The binder covers a surface made of the target's N-terminal helix, a second helical stretch and neighbouring loops. The target is a BLUF domain-containing protein from Aquabacterium soli, and the sequence shown may be one domain of it.

Target: MNAAWRRFRTMPLKRLIYVSQAAAAMSAPDLQRLQSLSERNNRRQDITGALGFTGRYFIQCIEGRAEPIDTLMRRIAADTRHTAVLELCTVDADRRLFDQWSMRYFDSHALDDDVHQVHQAGQRDPARAQWLIDRMTEFLQPGHSLHRL

Starting minibinder, 86 residues: MEDALSLIRAMLRLIAADPGGNGEVADFINENYSPEDQEVLRLIERLARREIRRRGFRPSEVDDLSYSELEELAEAVVDAVDREYE

A model of the two together, with the target as the first chain:
Amino acid sequence: MNAAWRRFRTMPLKRLIYVSQAAAAMSAPDLQRLQSLSERNNRRQDITGALGFTGRYFIQCIEGRAEPIDTLMRRIAADTRHTAVLELCTVDADRRLFDQWSMRYFDSHALDDDVHQVHQAGQRDPARAQWLIDRMTEFLQPGHSLHRL
Amino acid sequence: MEDALSLIRAMLRLIAADPGGNGEVADFINENYSPEDQEVLRLIERLARREIRRRGFRPSEVDDLSYSELEELAEAVVDAVDREYE
Repeated sequence: MNAAWRRFRTMPLKRLIYVSQAAAAMSAPDLQRLQSLSERNNRRQDITGALGFTGRYFIQCIEGRAEPIDTLMRRIAADTRHTAVLELCTVDADRRLFDQWSMRYFDSHALDDDVHQVHQAGQRDPARAQWLIDRMTEFLQPGHSLHRL
Repeated sequence: MEDALSLIRAMLRLIAADPGGNGEVADFINENYSPEDQEVLRLIERLARREIRRRGFRPSEVDDLSYSELEELAEAVVDAVDREYE
């Protein structure tokens, strides 16, 4: 009993970021529905994260236990609202970056050129992944000034 | 400690979906975990339901908790499991 409990207490979380090409134009109501569905599903599995849309691309960072994350990524890969899903980076994490949100949407239109370049490169890119994560966390930090970038 | 809190928050949400204890949580545990892990998860379910009762609310009300209320409840369940293994 103690060995299994100790294992649960020390197992790292998985954090993953991907970019993908939207299959069609997304209206504000479309994005709201997607955010709401993602939030409900993620809450059940204690997945936290953030979702952005640049006008052409989705960018999403998710974090949680490995099995729920892997299951969610299979659903994401099969989702017809986007194509060309490119996982940029997956790491073991010691703590959450988005712990207050089952899914937080943020406007990513300012990142469109950066995301386009990363997506066109077509390769895993931990440095660009971290750069994008930093942009996402800056917007969502409690008490910081909002930046248009 | 993060993985344990994550596991317990997920368990609390499963309990909210099976407030009467009609076996849905037990079925989930049996289907998704090894026999070794199942014992710990059954203990977690028991202690979580006990803590909910001690606080005087119904299991279905877990879905109405704020983030900090859920975090506090999950921490209390972690503490209860720790005490069982002392």

Every structure and ranking here comes from computation, and none from measurement. The starting design, which has no reliable predicted placement on the target, is the first running best.

How does I8Y fare, replacing binder Ile8 in helix 1, whose contacts are unknown?

Prediction: It ranks lower and still cannot be placed reliably, so no contacts explain the drop.

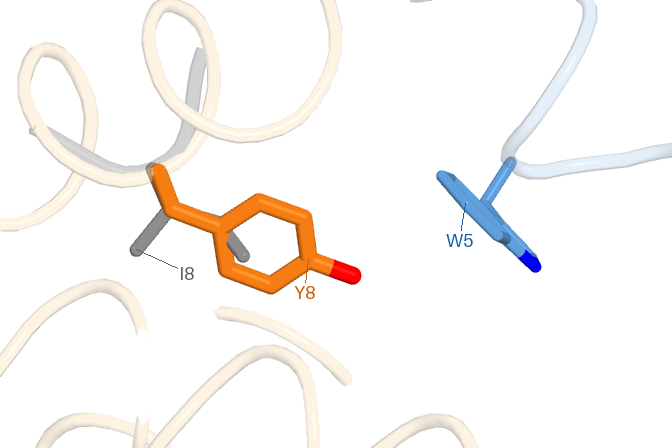
I8Y near target Trp5, with the old binder laid onto the new pose, the old side chain gray, the new one orange and target residues blue. Each close-up shows one of several predicted models, with close polar atoms joined by dashes; the description keeps to bonds found in a majority of the models.

What about Y85D, at binder Tyr85 in helix 5, also without established contacts?

Prediction: The rank is about the same and the placement remains uncertain. The starting design stays.

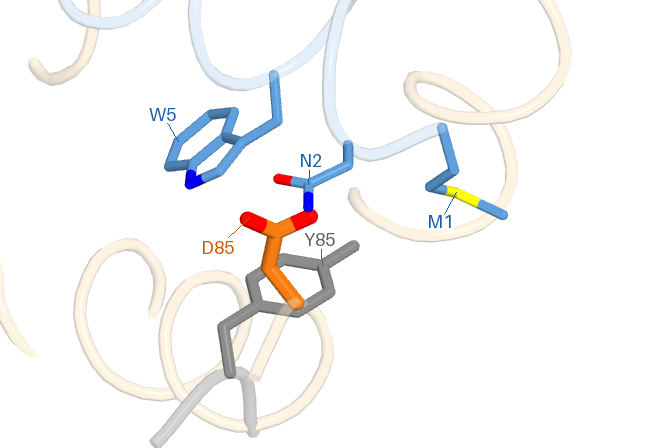
Y85D beside target Met1, Asn2 and Trp5.

Binder Ala10, in helix 1, has no known partner either. What does A10E do?

Prediction: This mutant ranks higher and becomes the running best. A credible pose appears, with Glu10 against target Gln45 and salt-bridged to Arg65. Pairing those opposite charges probably helps locate the helix.

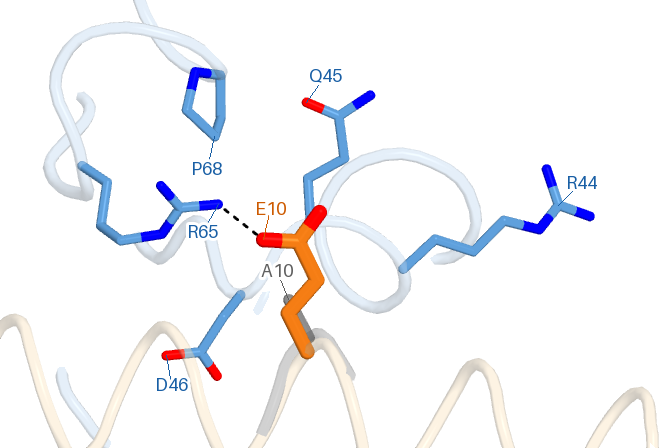
A10E among target Arg44, Gln45, Asp46, Arg65 and Pro68.

Binder Ala4, in helix 1, touches target Trp5 and Arg9 and shares a backbone hydrogen bond with Phe8. Binder Asp82, in helix 5, hydrogen-bonds to Trp5 and pairs with Arg9. How does A4N/D82E compare?

Prediction: It ranks lower, with no dependable pose. Either larger side chain might fit poorly, but their effects cannot be separated.

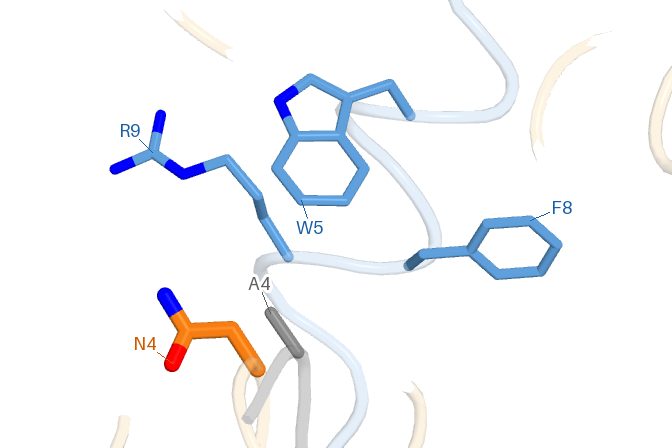
A4N beside target Trp5, Phe8 and Arg9.

Binder Leu7, in helix 1, rests against target Phe8 and Arg65, while the binder's loop residue Tyr33 hydrogen-bonds to Arg65. What follows from L7H/Y33F?

Prediction: The pair ranks lower and the pose becomes uncertain. Histidine is more polar than leucine, and phenylalanine lacks tyrosine's hydroxyl; either could matter.

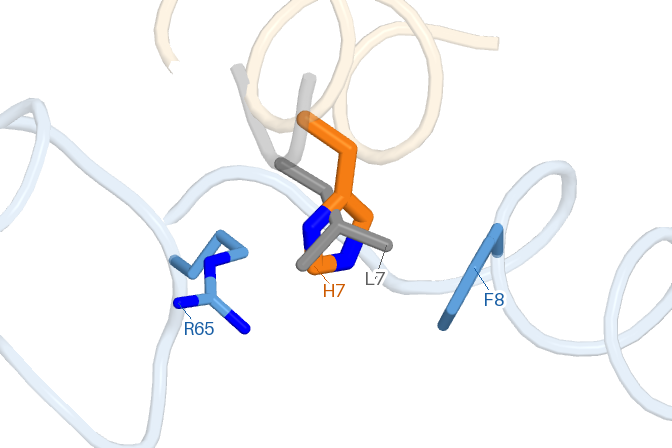
L7H beside target Phe8 and Arg65.

In binder helix 3, Glu36 and Asp37 both form salt bridges with target Arg7, and Asp37 also touches Phe8. Where does E36Q/D37E land?

Prediction: It is about level, and is not kept. Gln36 only grazes target Asn2, Ala3 and Ala4, Glu37 preserves Asp37's contacts, and binder Val40 gains contact with Asn2. One acid may suffice for Arg7.

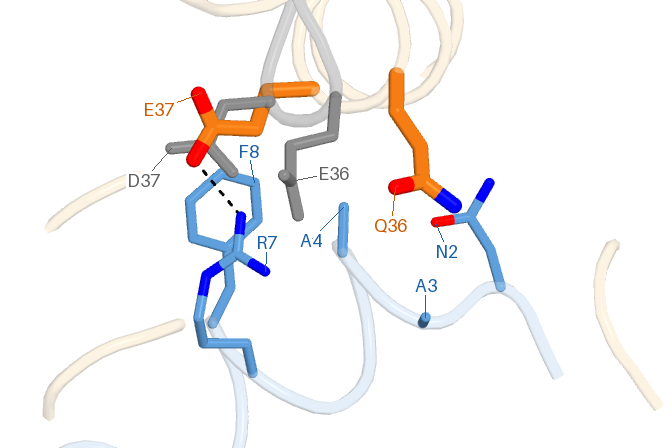
E36Q/D37E with target Asn2, Ala3, Ala4, Arg7 and Phe8.

Binder Arg9, in helix 1, forms a salt bridge with target Asp46, close to the like charge of target Arg96. How does R9Y fare?

Prediction: The mutant ranks lower and lacks a reliable pose, plausibly because tyrosine offers Asp46 no positive charge.

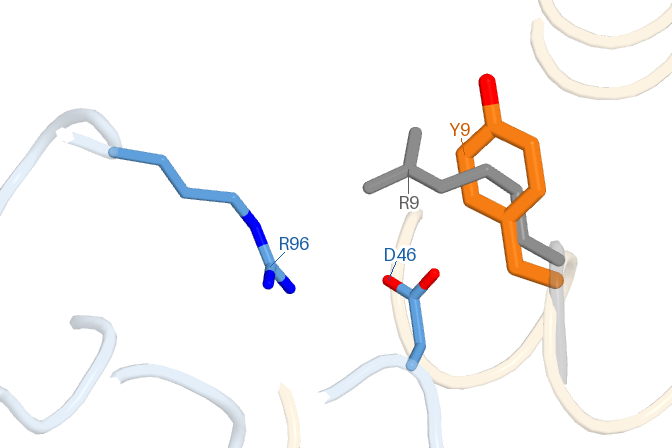
R9Y laid onto the earlier pose, near target Asp46 and Arg96.

Binder Glu10 engages target Gln45 and Arg65, whereas Glu39, in helix 3, just brushes target Asn2. What does E10P/E39R do?

Prediction: It ranks lower, with its placement unresolved. Proline removes the acid and can distort a helix, though Arg39 may contribute too.

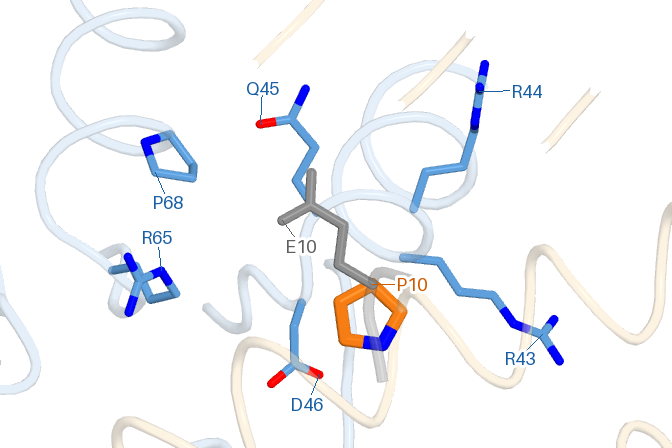
E10P near target Gln45, Asp46 and Arg65.

Binder Leu7 lies against target Phe8 and Arg65, and Asp63, in binder helix 4, pairs with target Arg43. What comes of L7A/D63N?

Prediction: A lower rank and an uncertain pose. Lost hydrophobic bulk, lost charge or both could be responsible.

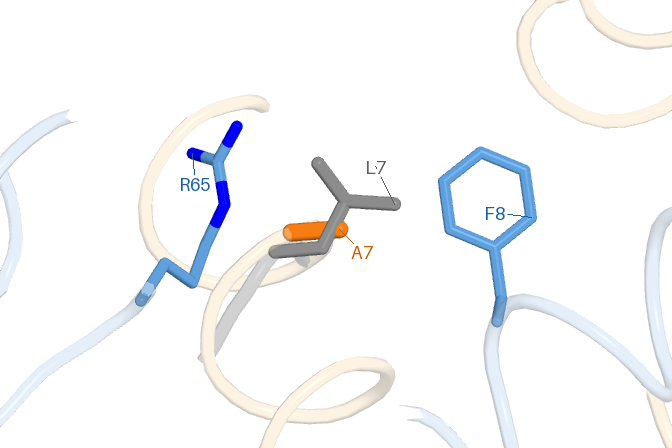
L7A beside target Phe8 and Arg65.

Binder Val81, in helix 5, touches target Trp5. How does V81P compare?

Prediction: It ranks far lower, without a dependable pose. Proline cannot donate a backbone hydrogen bond and probably disturbs the helix facing Trp5.

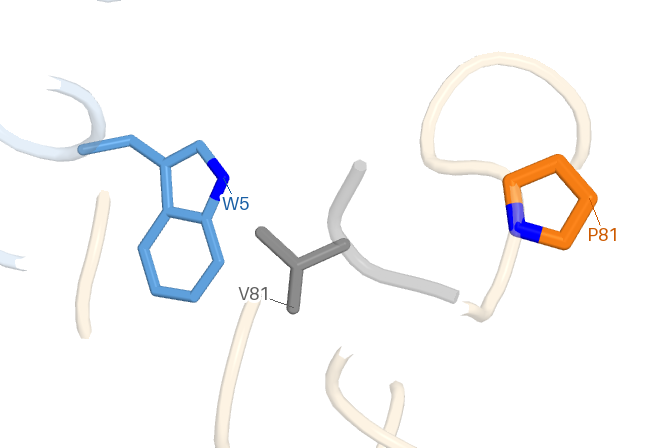
V81P laid onto the earlier pose, near target Trp5.

Binder Arg13, in helix 1, lies against target Arg43 despite their like charges, hydrogen-bonds to its backbone and pairs with Asp46. What happens with R13Q?

Prediction: This change ranks lower and leaves the pose unclear. The shorter, polar glutamine may cover this patch less well.

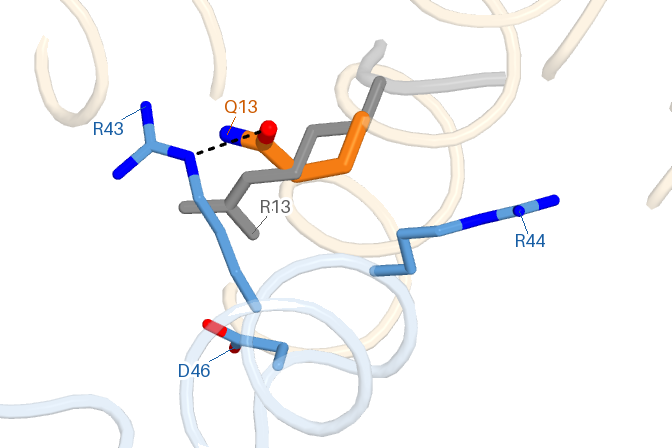
R13Q beside target Arg43, Arg44 and Asp46.

What does D63S do, given binder Asp63's salt bridge with target Arg43?

Prediction: It ranks lower, and no reliable placement emerges. A negative charge probably suits this arginine-rich stretch better than a small neutral group.

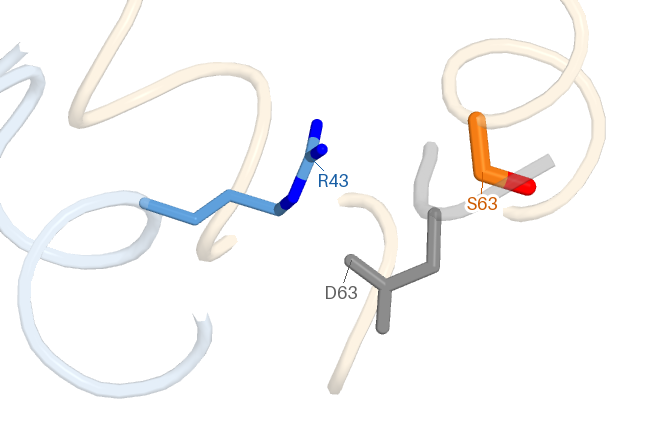
D63S beside target Arg43.

How does E10K/E39Q fare, replacing binder Glu10 at target Gln45 and Arg65, and binder Glu39 at the edge of target Asn2?

Prediction: The mutant ranks lower, its pose uncertain. Lys10 would be expected to repel Arg65, although that change is not tested alone.

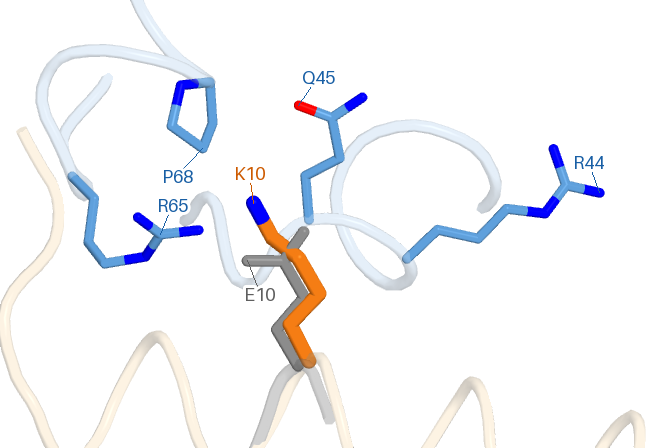
E10K laid onto the earlier pose, near target Gln45 and Arg65.

Where does R13D land, exchanging the binder arginine that contacts target Arg43 and Asp46?

Prediction: It ranks lower and cannot be placed with confidence. Aspartate offers little packing surface and may repel Asp46.

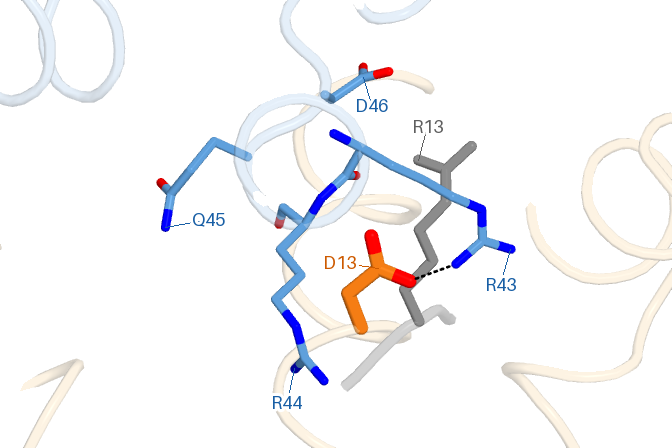
R13D among target Arg43, Arg44, Gln45 and Asp46.

Binder Asp3, early in helix 1, touches target Met11 and Arg65. What follows from D3S?

Prediction: It ranks far higher, joining A10E in the running best. Ser3 keeps the Met11 contact and hydrogen-bonds to the backbone of target Met11 and Pro12, while binder Glu36 loses its bridge to Arg7. A small hydroxyl, able to donate a hydrogen bond, probably fits this backbone better than a carboxylate.

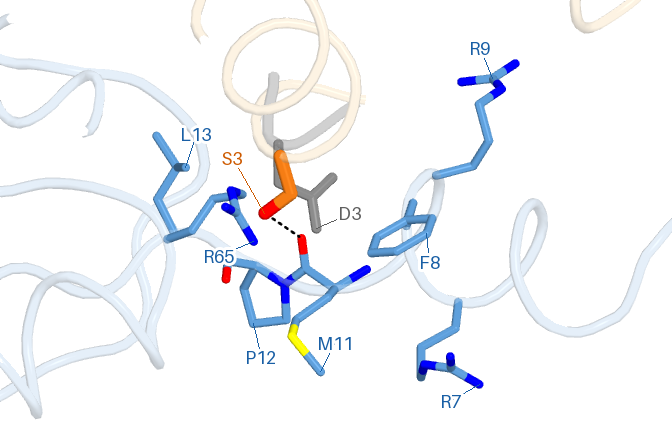
D3S near target Met11, Pro12, Leu13 and Arg65.

In binder helix 5, Tyr67 touches target Asp99, and Asp82 engages target Trp5 and Arg9. How does Y67R/D82W compare?

Prediction: The pair ranks far lower, with no trustworthy pose. Tryptophan removes a salt bridge and may crowd Trp5, but Arg67 could share the blame.

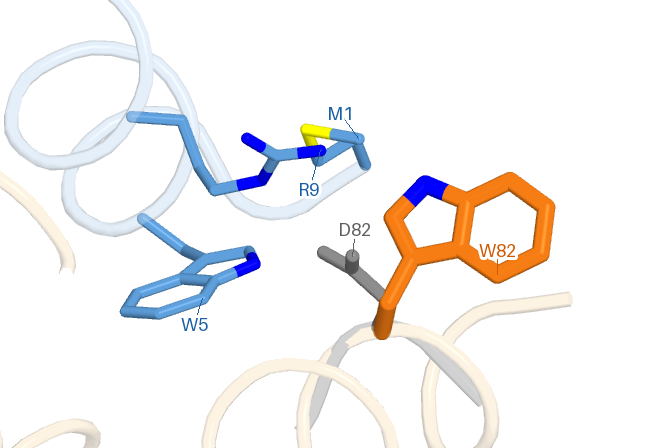
D82W laid onto the earlier pose, near target Met1, Trp5 and Arg9.

What does R13F do where binder Arg13 meets target Arg43 and Asp46?

Prediction: The rank hardly moves, so the running best stays. Phe13 lies against target Arg43 and Arg44, while the old polar contacts disappear, as does binder Asp63's bridge to Arg43. Broad aromatic packing and less repulsion may offset those losses, in a way glutamine and aspartate cannot.

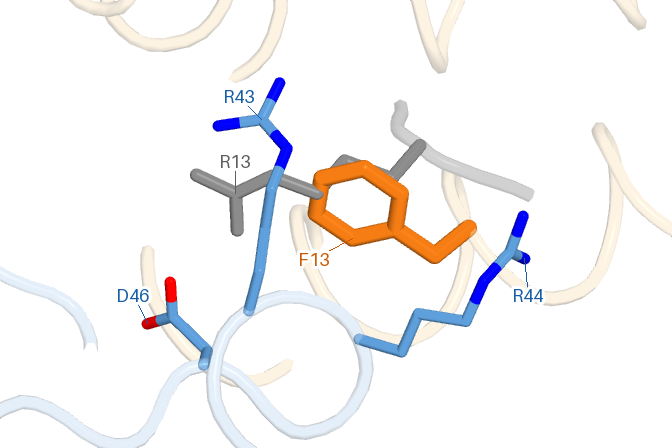
R13F beside target Arg43, Arg44 and Asp46.

And R9K, where binder Arg9 pairs with target Asp46 near Arg96?

Prediction: It ranks about the same and is not carried forward. Lys9 keeps both the bridge and the like-charged neighbour, suggesting that either positive residue serves. Binder Tyr67 gains contact with target Gln100, and binder Val78 with target Arg9.

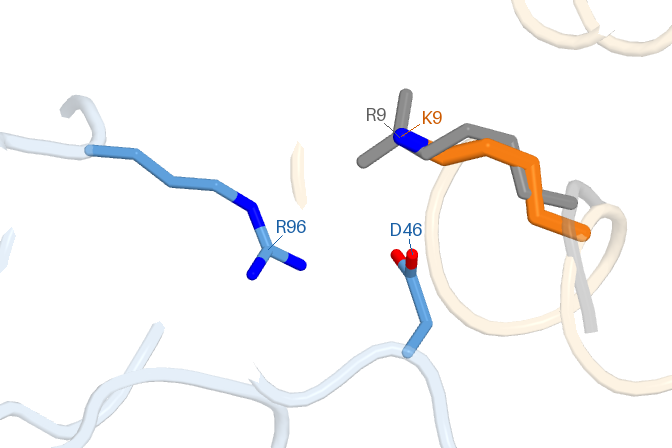
R9K beside target Asp46 and Arg96.

What happens with R9K/R13F, replacing both binder arginines that pair with target Asp46?

Prediction: Together they rank higher and become the running best. Lys9 holds Asp46, and Phe13 covers target Arg43 and Arg44. Binder Val62 and Asp63 gain backbone hydrogen bonds to Arg43 as Asp63's bridge to it goes, and binder Ser3 now touches Arg65. Neither change clearly helps alone, so the gain may come from a joint adjustment around Arg43.

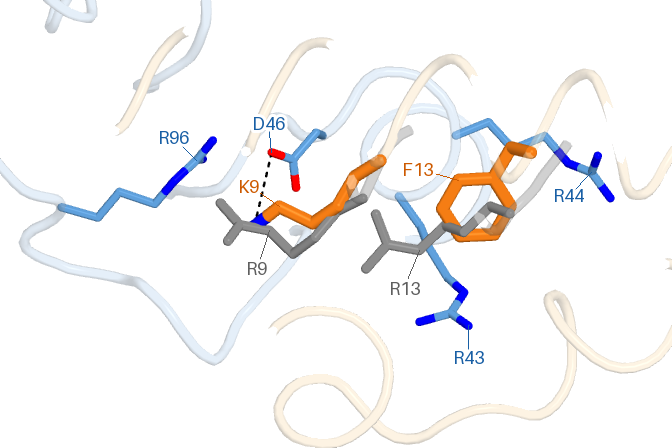
R9K/R13F with target Arg43, Arg44, Asp46 and Arg96.

The best design overall, D3S/R9K/A10E/R13F, ranks far higher than the start and has a confidently predicted interface: MESALSLIKEMLFLIAADPGGNGEVADFINENYSPEDQEVLRLIERLARREIRRRGFRPSEVDDLSYSELEELAEAVVDAVDREYE

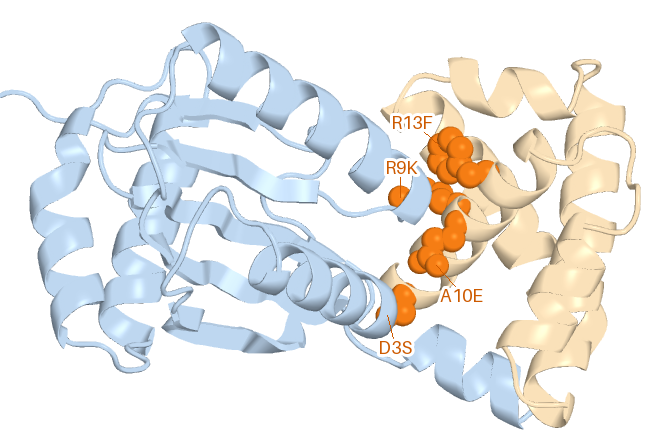
The final complex, with the target pale blue, the binder pale orange and side chains that differ from the start as orange spheres.

The predictions favor a binder whose first helix carries much of the interface. It presents a small hydroxyl at position 3 for the backbone of target Met11 and Pro12, a positive charge at 9 for Asp46, and an acid at 10 for Arg65. Position 13 favors a large side chain against target Arg43, best as phenylalanine with lysine at 9. An acid at 63 suits the target's Arg43 and Arg44.

Around target Trp5 and Phe8, the modelled interface uses the binder's Ala4, Leu7, Val40, Val78, Val81 and Tyr85, while binder Asp37 and Asp82 pair with target Arg7 and Arg9, respectively. Support for positions 4, 7 and 82 is less direct, since they change only in double mutants.

The predictions disfavor proline in the contacting helices, tyrosine at 8 or 9, shorter polar residues at 13 and serine at 63, and probably also a positive charge at 10 or bulk at 82.